The target is a bacterial cupin domain-containing protein.

Target sequence: MKEINSINIMEKFSLFENEWTPHIIGELNEQYVKLCKLKNDFVWHSHENEDELFMVFKGTLLMDFRDGRTVEVKEGEILIVPKGVEHRPHTNGEIVFNLLFEPKISNYSPSAKTLVVTLCQHFKH

Starting nanobody, numbered sequentially along the chain: EVQLVESGGGLVQPGGSLRLSCAASGYTFRFFAFGWYRQAPGKGREFVAAIINGGSTLYADSVKGRFTISRDNSKNTVYLQMNSLRAEDTAVYYCAAVLLFIFSDTYWGQGTQVTVSS

A model of the two together, with the target as the first chain:
């Protein structure tokens, strides 16, 4: 039987220093709860079949969209990026503490996600 | 998009060594996690080793202590140093890459043959 305990998010952020690497801290329904430290620019991407939630715990996340907008996501704010919407997260040189909600690997084609499946179990906390 | 090109395979005697290279082209090398998989004839593709952008590594039990994965971000290259090679290491070795942040699909190289035979 799994224990039911609160999860201290800032404590979980203290367990890792790598950037742009998601760390799974929990599961609910068909979704993972992931933490990630973000710094500088990432690449343009979209998720064809799922919405994605970003929640900022430290710093300001900047989210670029193809229509030229940049949306600021400040501490305590969320941003939900709908499926199919191309976006690019970045920061102004600071490290942003970000929580992500998105579907578990089981909602992807497992054969197409071979390396992610291999690595996923090593970034659970 | 990333392209992966493996090299360094060949024929080697048991107990020998080989170093495989995987050259990655693309501007996002630092965001990728990389892995090596291998496939022997008639078998499925099996995990060998992986390395993330922060340098942490993971190995299959069958290769621990004999194989070492590393990355050189200045050369956009991932390496697999294979020591104490055995006949059962004979396979096509594939470089794999993923944008781990987005749980991307796996990008694969074309493979390089490693044959361990006396």
């Amino acid at each position: 039987m799994k224990e039911i305990n609160s999860i201290n998010i800032m404590e979980k952020f203290s367990l890792f220093e790598n950037e742009w690497t998601p760390h799974i801290i929990g599961e609910l329904n068909e979704q993972y709860v992931k933490l990630c430290k973000l710094k500088n620019d990432f690449v343009w991407h979209s998720h064809e079949n799922e919405d994605e939630l970003f929640m900022v715990f430290k710093g300001t996340l900047l989210m670029d969209f193809r229509d030229g907008r940049t949306v600021e996501v400040k501490e305590g704010e969320i941003l939900i990026v709908p499926k199919g919407v191309e976006h690019r997260p970045h920061t102004n040189g600071e490290i942003v503490f970000n929580l992500l909600f998105e579907p578990k690997i089981s909602n992807y084609s497992p054969s197409a996600k071979t390396l992610v499946v291999t690595l996923c179990q090593h970034f659970k906390h | 998009e990333v392209q992966l090109v493996e090299s360094g395979g060949g024929l080697v005697q048991p107990g020998g060594s080989l170093r495989l290279s995987c050259a990655a082209s693309g501007y996002t090398f630092r965001f990728f996690a990389f892995g090596w998989y291998r496939q022997a004839p008639g078998k499925g593709r099996e995990f060998v080793a992986a390395i993330i952008n922060g340098g942490s590594t993971l190995y299959a039990d069958s290769v621990k202590g004999r194989f070492t994965i590393s990355r050189d971000n200045s050369k956009n290259t991932v390496y697999l140093q294979m020591n104490s090679l055995r006949a059962e290491d004979t396979a096509v070795y594939y470089c794999a890459a993923v944008l781990l942040f987005i749980f991307s699909d796996t990008y694969w190289g074309q493979g390089t043959q490693v044959t361990v035979s006396s």

All structures here are computed, so every effect on binding is a prediction and not a measurement.

The first round makes F31L in the binder's CDR1, which is predicted to be advantageous. The phenylalanine lies against target W20, F42 and V43, and leucine keeps W20 and F42 while giving up V43. Elsewhere, binder A50, I52 and L99 pick up target L119, N18 and F42, respectively. A smaller hydrophobic side chain may let the neighboring loops settle more closely. This design becomes the current lead.

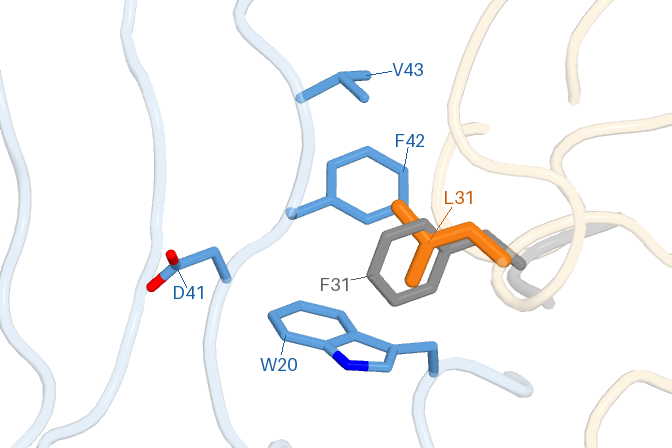
F31L beside target W20, D41, F42 and V43, with the old side chain in gray, the new one in orange and target residues in blue. These views use one predicted model apiece and draw its polar contacts as dashes; the text counts only contacts that most of the models share.

T106V, in CDR3, is predicted to be severely damaging. The threonine hydrogen bonds to the backbone of target T114 and L115, while its own backbone pairs with that of A112. Valine has nearly the same shape but no hydroxyl, and makes only packing contacts with A112 and L115. Hydrogen bonds from binder Y37 to target T118 and binder N53 to target T21 also go, although Y37 gains one to the L115 backbone. The hydroxyl seems to matter for holding this helical stretch of the target.

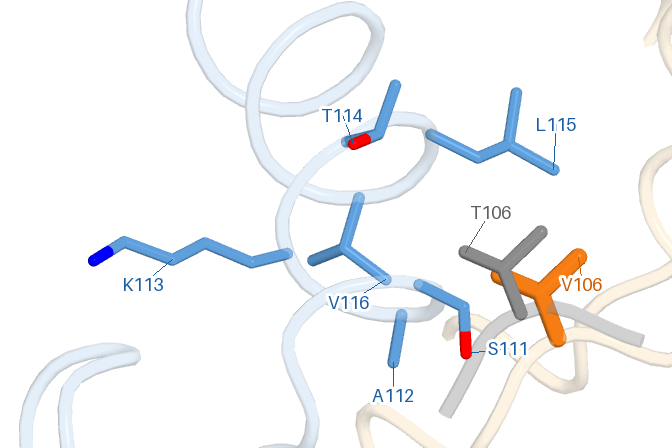
T106V with target residues S111 through V116.

The next round tries I102S in CDR3, and the prediction is damaging. Isoleucine rests against target F42, H45 and H47, whereas serine reaches only F42 and H45. Binder F101 gains target F54, but binder I52 loses target L119. A short polar side chain probably covers these rings less well than a branched hydrocarbon does.

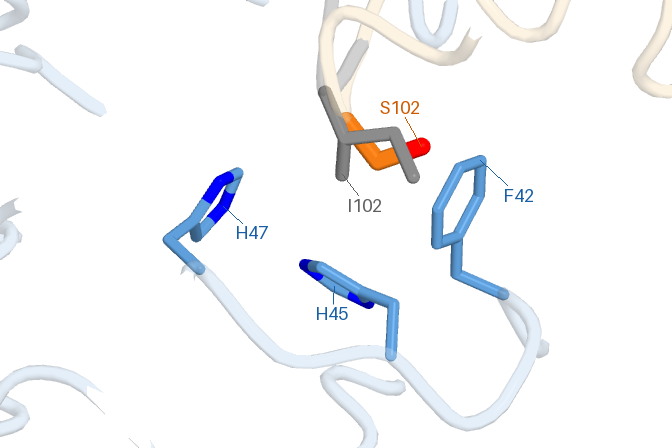
I102S with target F42, H45 and H47.

At the adjacent CDR3 position, F101M is predicted to be damaging. The phenylalanine sits in a hydrophobic pocket formed by target W20, C36, L38, F42 and L100, and makes a backbone hydrogen bond with W20. Methionine touches the same residues, but its backbone bonds to target K34 instead. A flexible chain may fill the pocket less snugly than a flat, rigid ring.

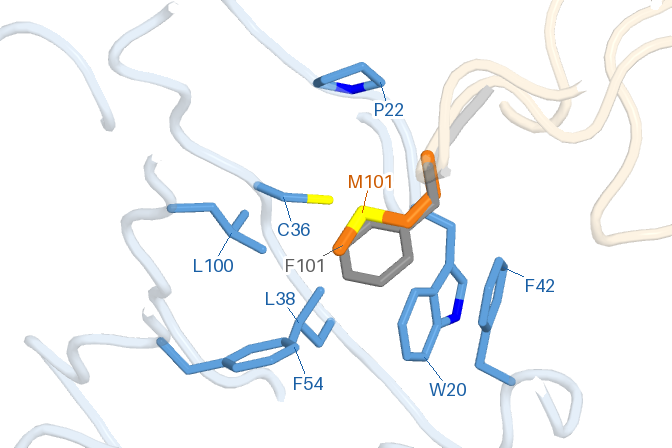
F101M among target W20, C36, L38, F42 and L100.

A96F, at the base of CDR3, comes out as strongly damaging in the prediction. Alanine only grazes target L115, and phenylalanine makes full contact with it. However, the binder's framework residue Y37 loses its packing against target T114 and its hydrogen bonds to the T114 backbone and to T118. The added bulk appears to crowd the target helix away from Y37.

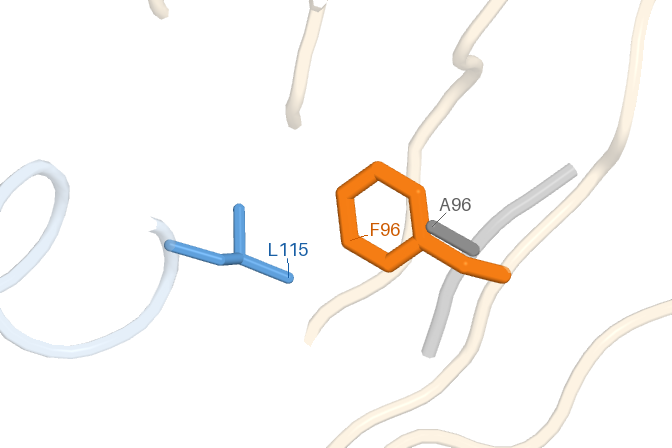
A96F beside target L115.

Back in CDR3, I102E is predicted to be highly damaging. Glutamate keeps contact with target F42 and H45 and forms hydrogen bonds to H45 and H47, but it also brings a negative charge close to target E52. Binder L100 loses target V116 as well. Charge repulsion and the cost of stripping water from a carboxylate probably outweigh the new bonds.

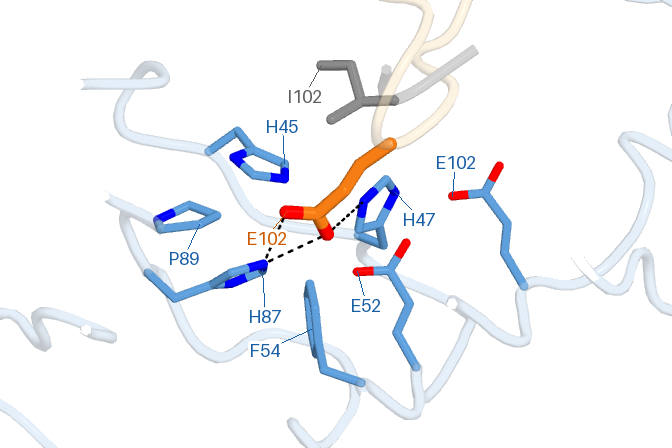
I102E with target H45, H47, E52, H87 and E102.

For I102G, the predicted effect is very damaging. With no side chain, the position barely reaches target F42, H45 and H47. Its neighbor, binder F103, loses target Y32 and K34 along with its backbone hydrogen bond to K113, and scattered gains by binder Y37, L58 and F101 do not compensate. Glycine likely both leaves a gap and loosens the loop.

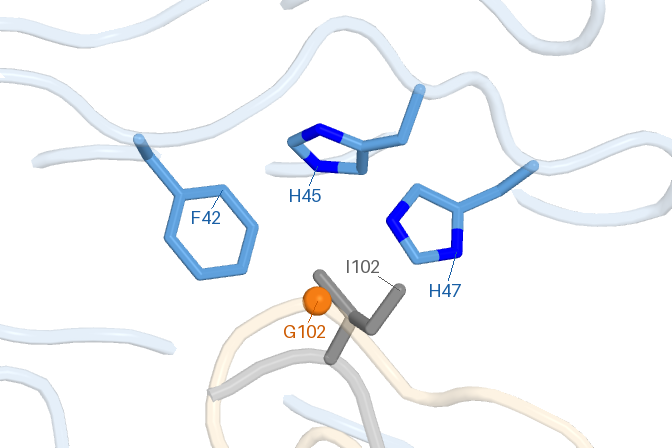
I102G with target F42, H45 and H47.

D105L, further along CDR3, is predicted to be severely damaging. The aspartate forms a salt bridge with target K113, while leucine finds no lasting partner. The backbone of binder F103 also lets go of K113, and binder I52 and L100 lose target L119 and V116, respectively. The charge pair may therefore help position a wider part of the interface.

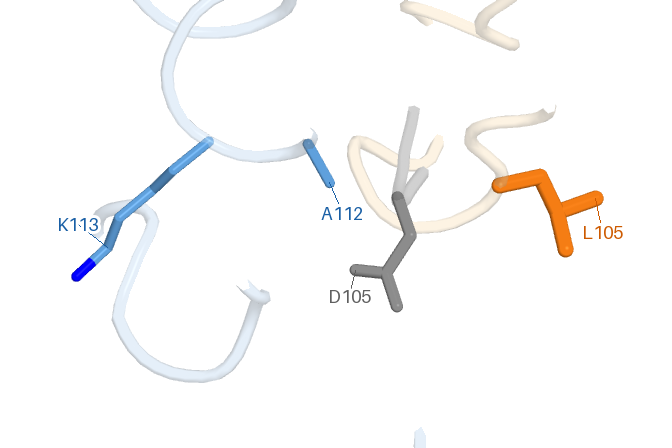
D105L near target A112 and K113.

The following round tests I102Y, with a damaging predicted effect. Tyrosine meets target F42, H45 and H47 just as isoleucine does, and binder F101 gains target F54, so the contacts do not explain the decline. Since smaller, charged and aromatic replacements all fall short, the site may favor the particular size and nonpolar character of isoleucine.

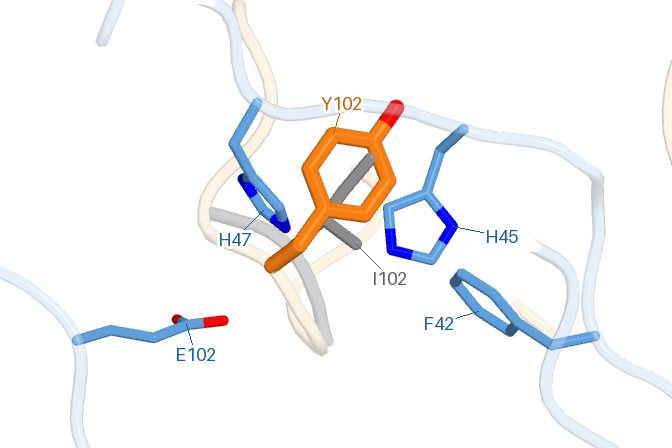
I102Y with target F42, H45, H47 and E102.

F101E is predicted to be highly damaging. The phenylalanine's place among target W20, C36, L38, F42 and L100 is well defined, but with glutamate the complex has no reliable modeled arrangement, so new contacts cannot be assigned. Burying a charge in so hydrophobic a pocket would be costly, which is the likely cause.

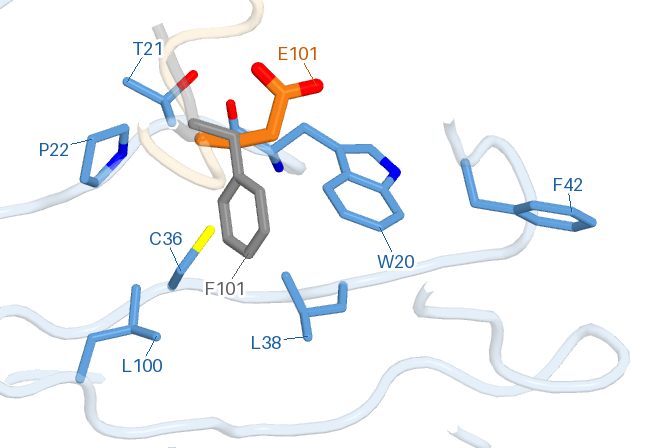
F101E with target W20, C36, L38, F42 and L100.

Next comes L100E in the binder's CDR3, where the prediction is strongly damaging. The leucine lies against V116 and L119 of the target helix. With glutamate, the binder again cannot be placed with confidence. Those aliphatic side chains offer a carboxylate no partner, so this position presumably needs to stay nonpolar.

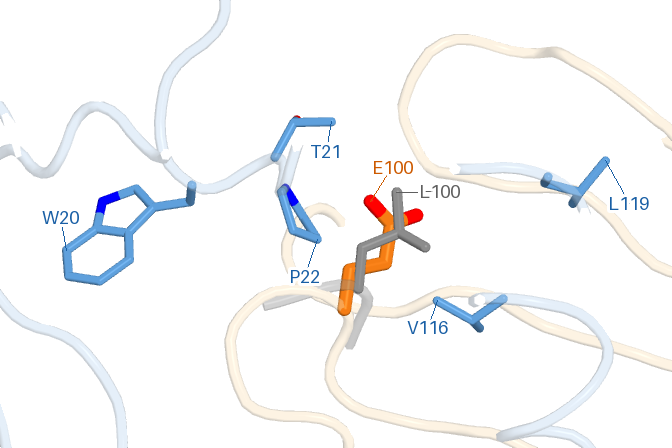
L100E with target W20, P22, V116 and L119.

G35S, at the end of CDR1, is predicted to be damaging. Glycine has only marginal contact with target L115, and serine presses against it. Binder Y37 then loses L115 and its hydrogen bond to the target T114 backbone, while binder A50 loses target L119. As at binder position 96, filling the space beside L115 seems to disturb the seating of the helix.

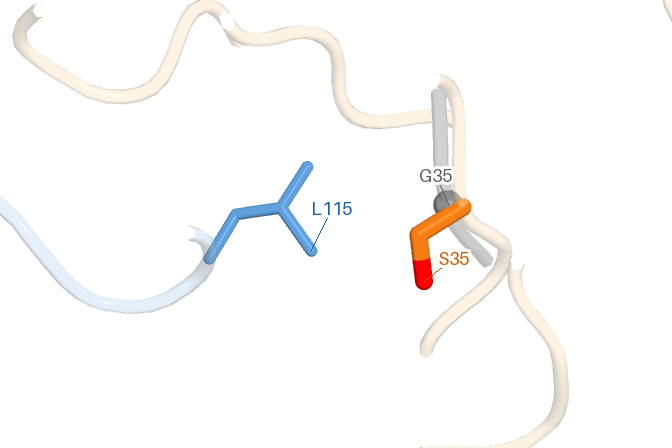
G35S beside target L115.

In CDR2, L58F is predicted to be advantageous. Leucine touches only target H122, whereas phenylalanine spans L119, H122 and F123. The broader ring plausibly covers more of this helix face, which offers both aliphatic and aromatic partners. The design, carrying F31L/L58F, becomes the current lead.

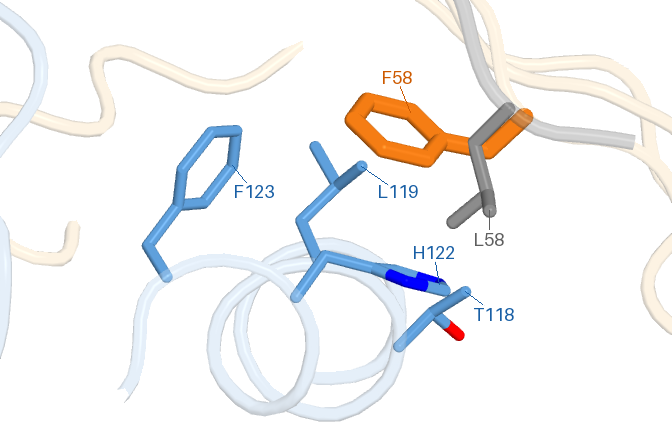
L58F with target T118, L119, H122 and F123.

R30K, in CDR1, is predicted to be tolerated, performing about as well as the current lead. Arginine donates a hydrogen bond to the backbone of target D41, while lysine keeps the charge but makes no persistent contact. That bond apparently contributes little. With no clear gain, the current lead retains R30.

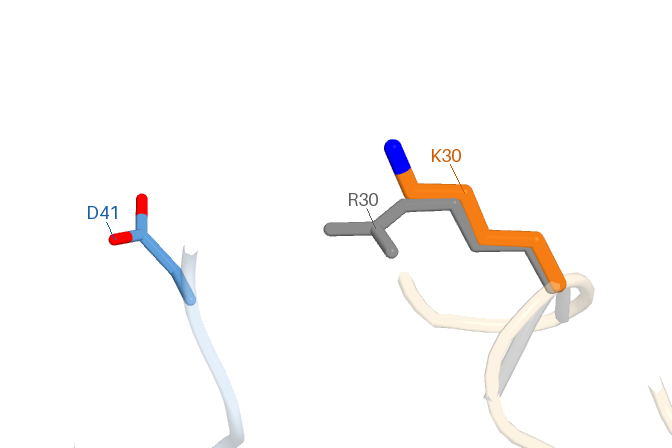
R30K near target D41.

The round with F58K gives a severely damaging prediction. Lysine still touches target H122 and adds a hydrogen bond to the T118 backbone, but it gives up L119 and F123. A new contact between binder F103 and target Y108 does not make up the difference. Together with the leucine result, this suggests that position 58 rewards broad hydrophobic coverage more than a polar bond.

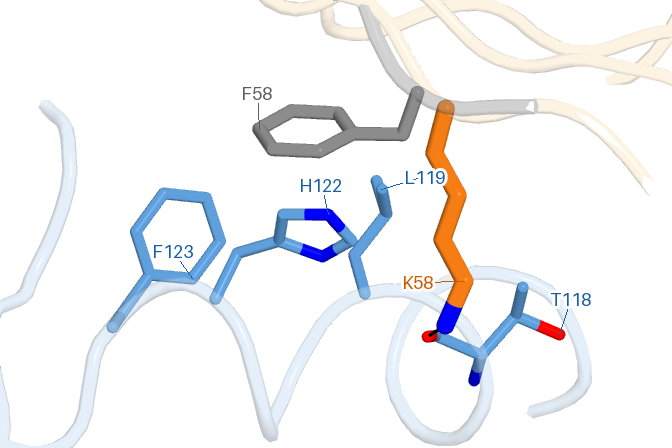
F58K with target T118, L119, H122 and F123.

F101I is predicted to be damaging. Isoleucine keeps target W20, C36, F42 and L100 and adds P22, but no longer reaches L38. As with methionine, the backbone hydrogen bond moves from target W20 to K34. Both nonpolar replacements cost less than glutamate, suggesting that hydrophobicity meets part of the pocket's needs and the aromatic ring supplies a better fit.

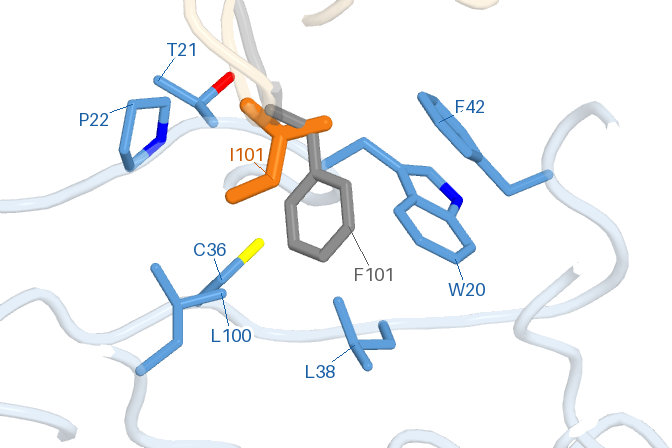
F101I among target W20, P22, C36, L38, F42 and L100.

With T106H, the predicted effect is strongly damaging. Histidine leans on target T114, L115 and V116 and keeps a hydrogen bond to the L115 backbone, but loses those to A112 and T114. Binder Y37 gains contacts with target K113 and L115. Meanwhile, binder D105 and F103 lose their bonds to K113, and binder W108 loses target T114. Valine lacks the hydroxyl and histidine is much larger, so this position seems to need threonine's combination of small size and hydrogen bonding.

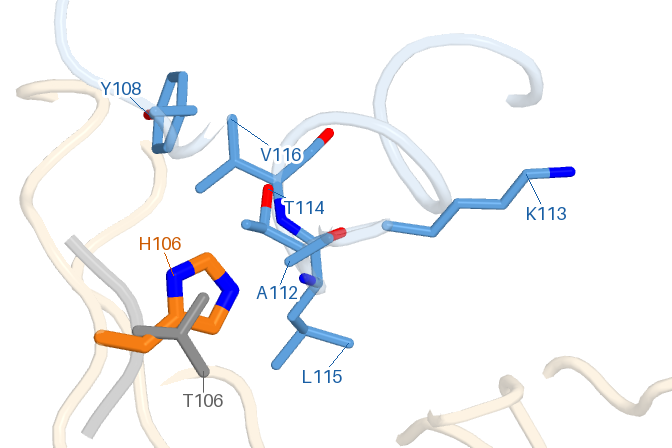
T106H with target Y108 and A112 through V116.

The best design overall carries F31L/L58F and is predicted to bind better than the starting nanobody, with a confidently modeled interface.

Final sequence: EVQLVESGGGLVQPGGSLRLSCAASGYTFRLFAFGWYRQAPGKGREFVAAIINGGSTFYADSVKGRFTISRDNSKNTVYLQMNSLRAEDTAVYYCAAVLLFIFSDTYWGQGTQVTVSS

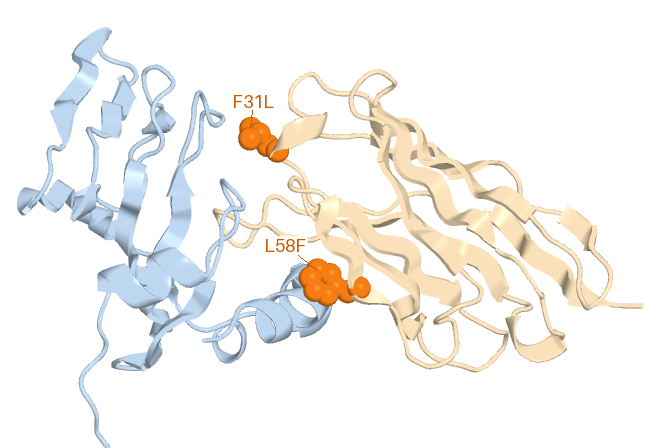
The whole final complex, with the target in pale blue, the binder in pale orange and the side chains changed by F31L/L58F as orange spheres.

Against this target, the predictions favor a hydrophobic CDR3 held in place by precise polar contacts. Binder position 101 does best with phenylalanine in the pocket of target W20, C36, L38, F42 and L100. Position 102 prefers isoleucine against target F42, H45 and H47, and position 100 suits leucine against target V116 and L119. Binder F103 also contacts a broad patch, though it is never varied. The polar anchors to preserve are binder D105, paired with target K113, and binder T106, bonded to the target backbone at A112, T114 and L115.

Outside CDR3, the predictions favor leucine over phenylalanine at binder position 31, beside target W20 and F42, and an aromatic ring at 58, across target L119, H122 and F123. Position 30 accepts arginine or lysine. They argue against acidic residues at binder positions 100 to 102, lysine at 58, and added bulk at 35 or 96, where small residues appear to leave room for the target helix to rest against binder Y37. A mutation that adds a contact can still lower predicted affinity, so each is best judged by what happens across the whole interface.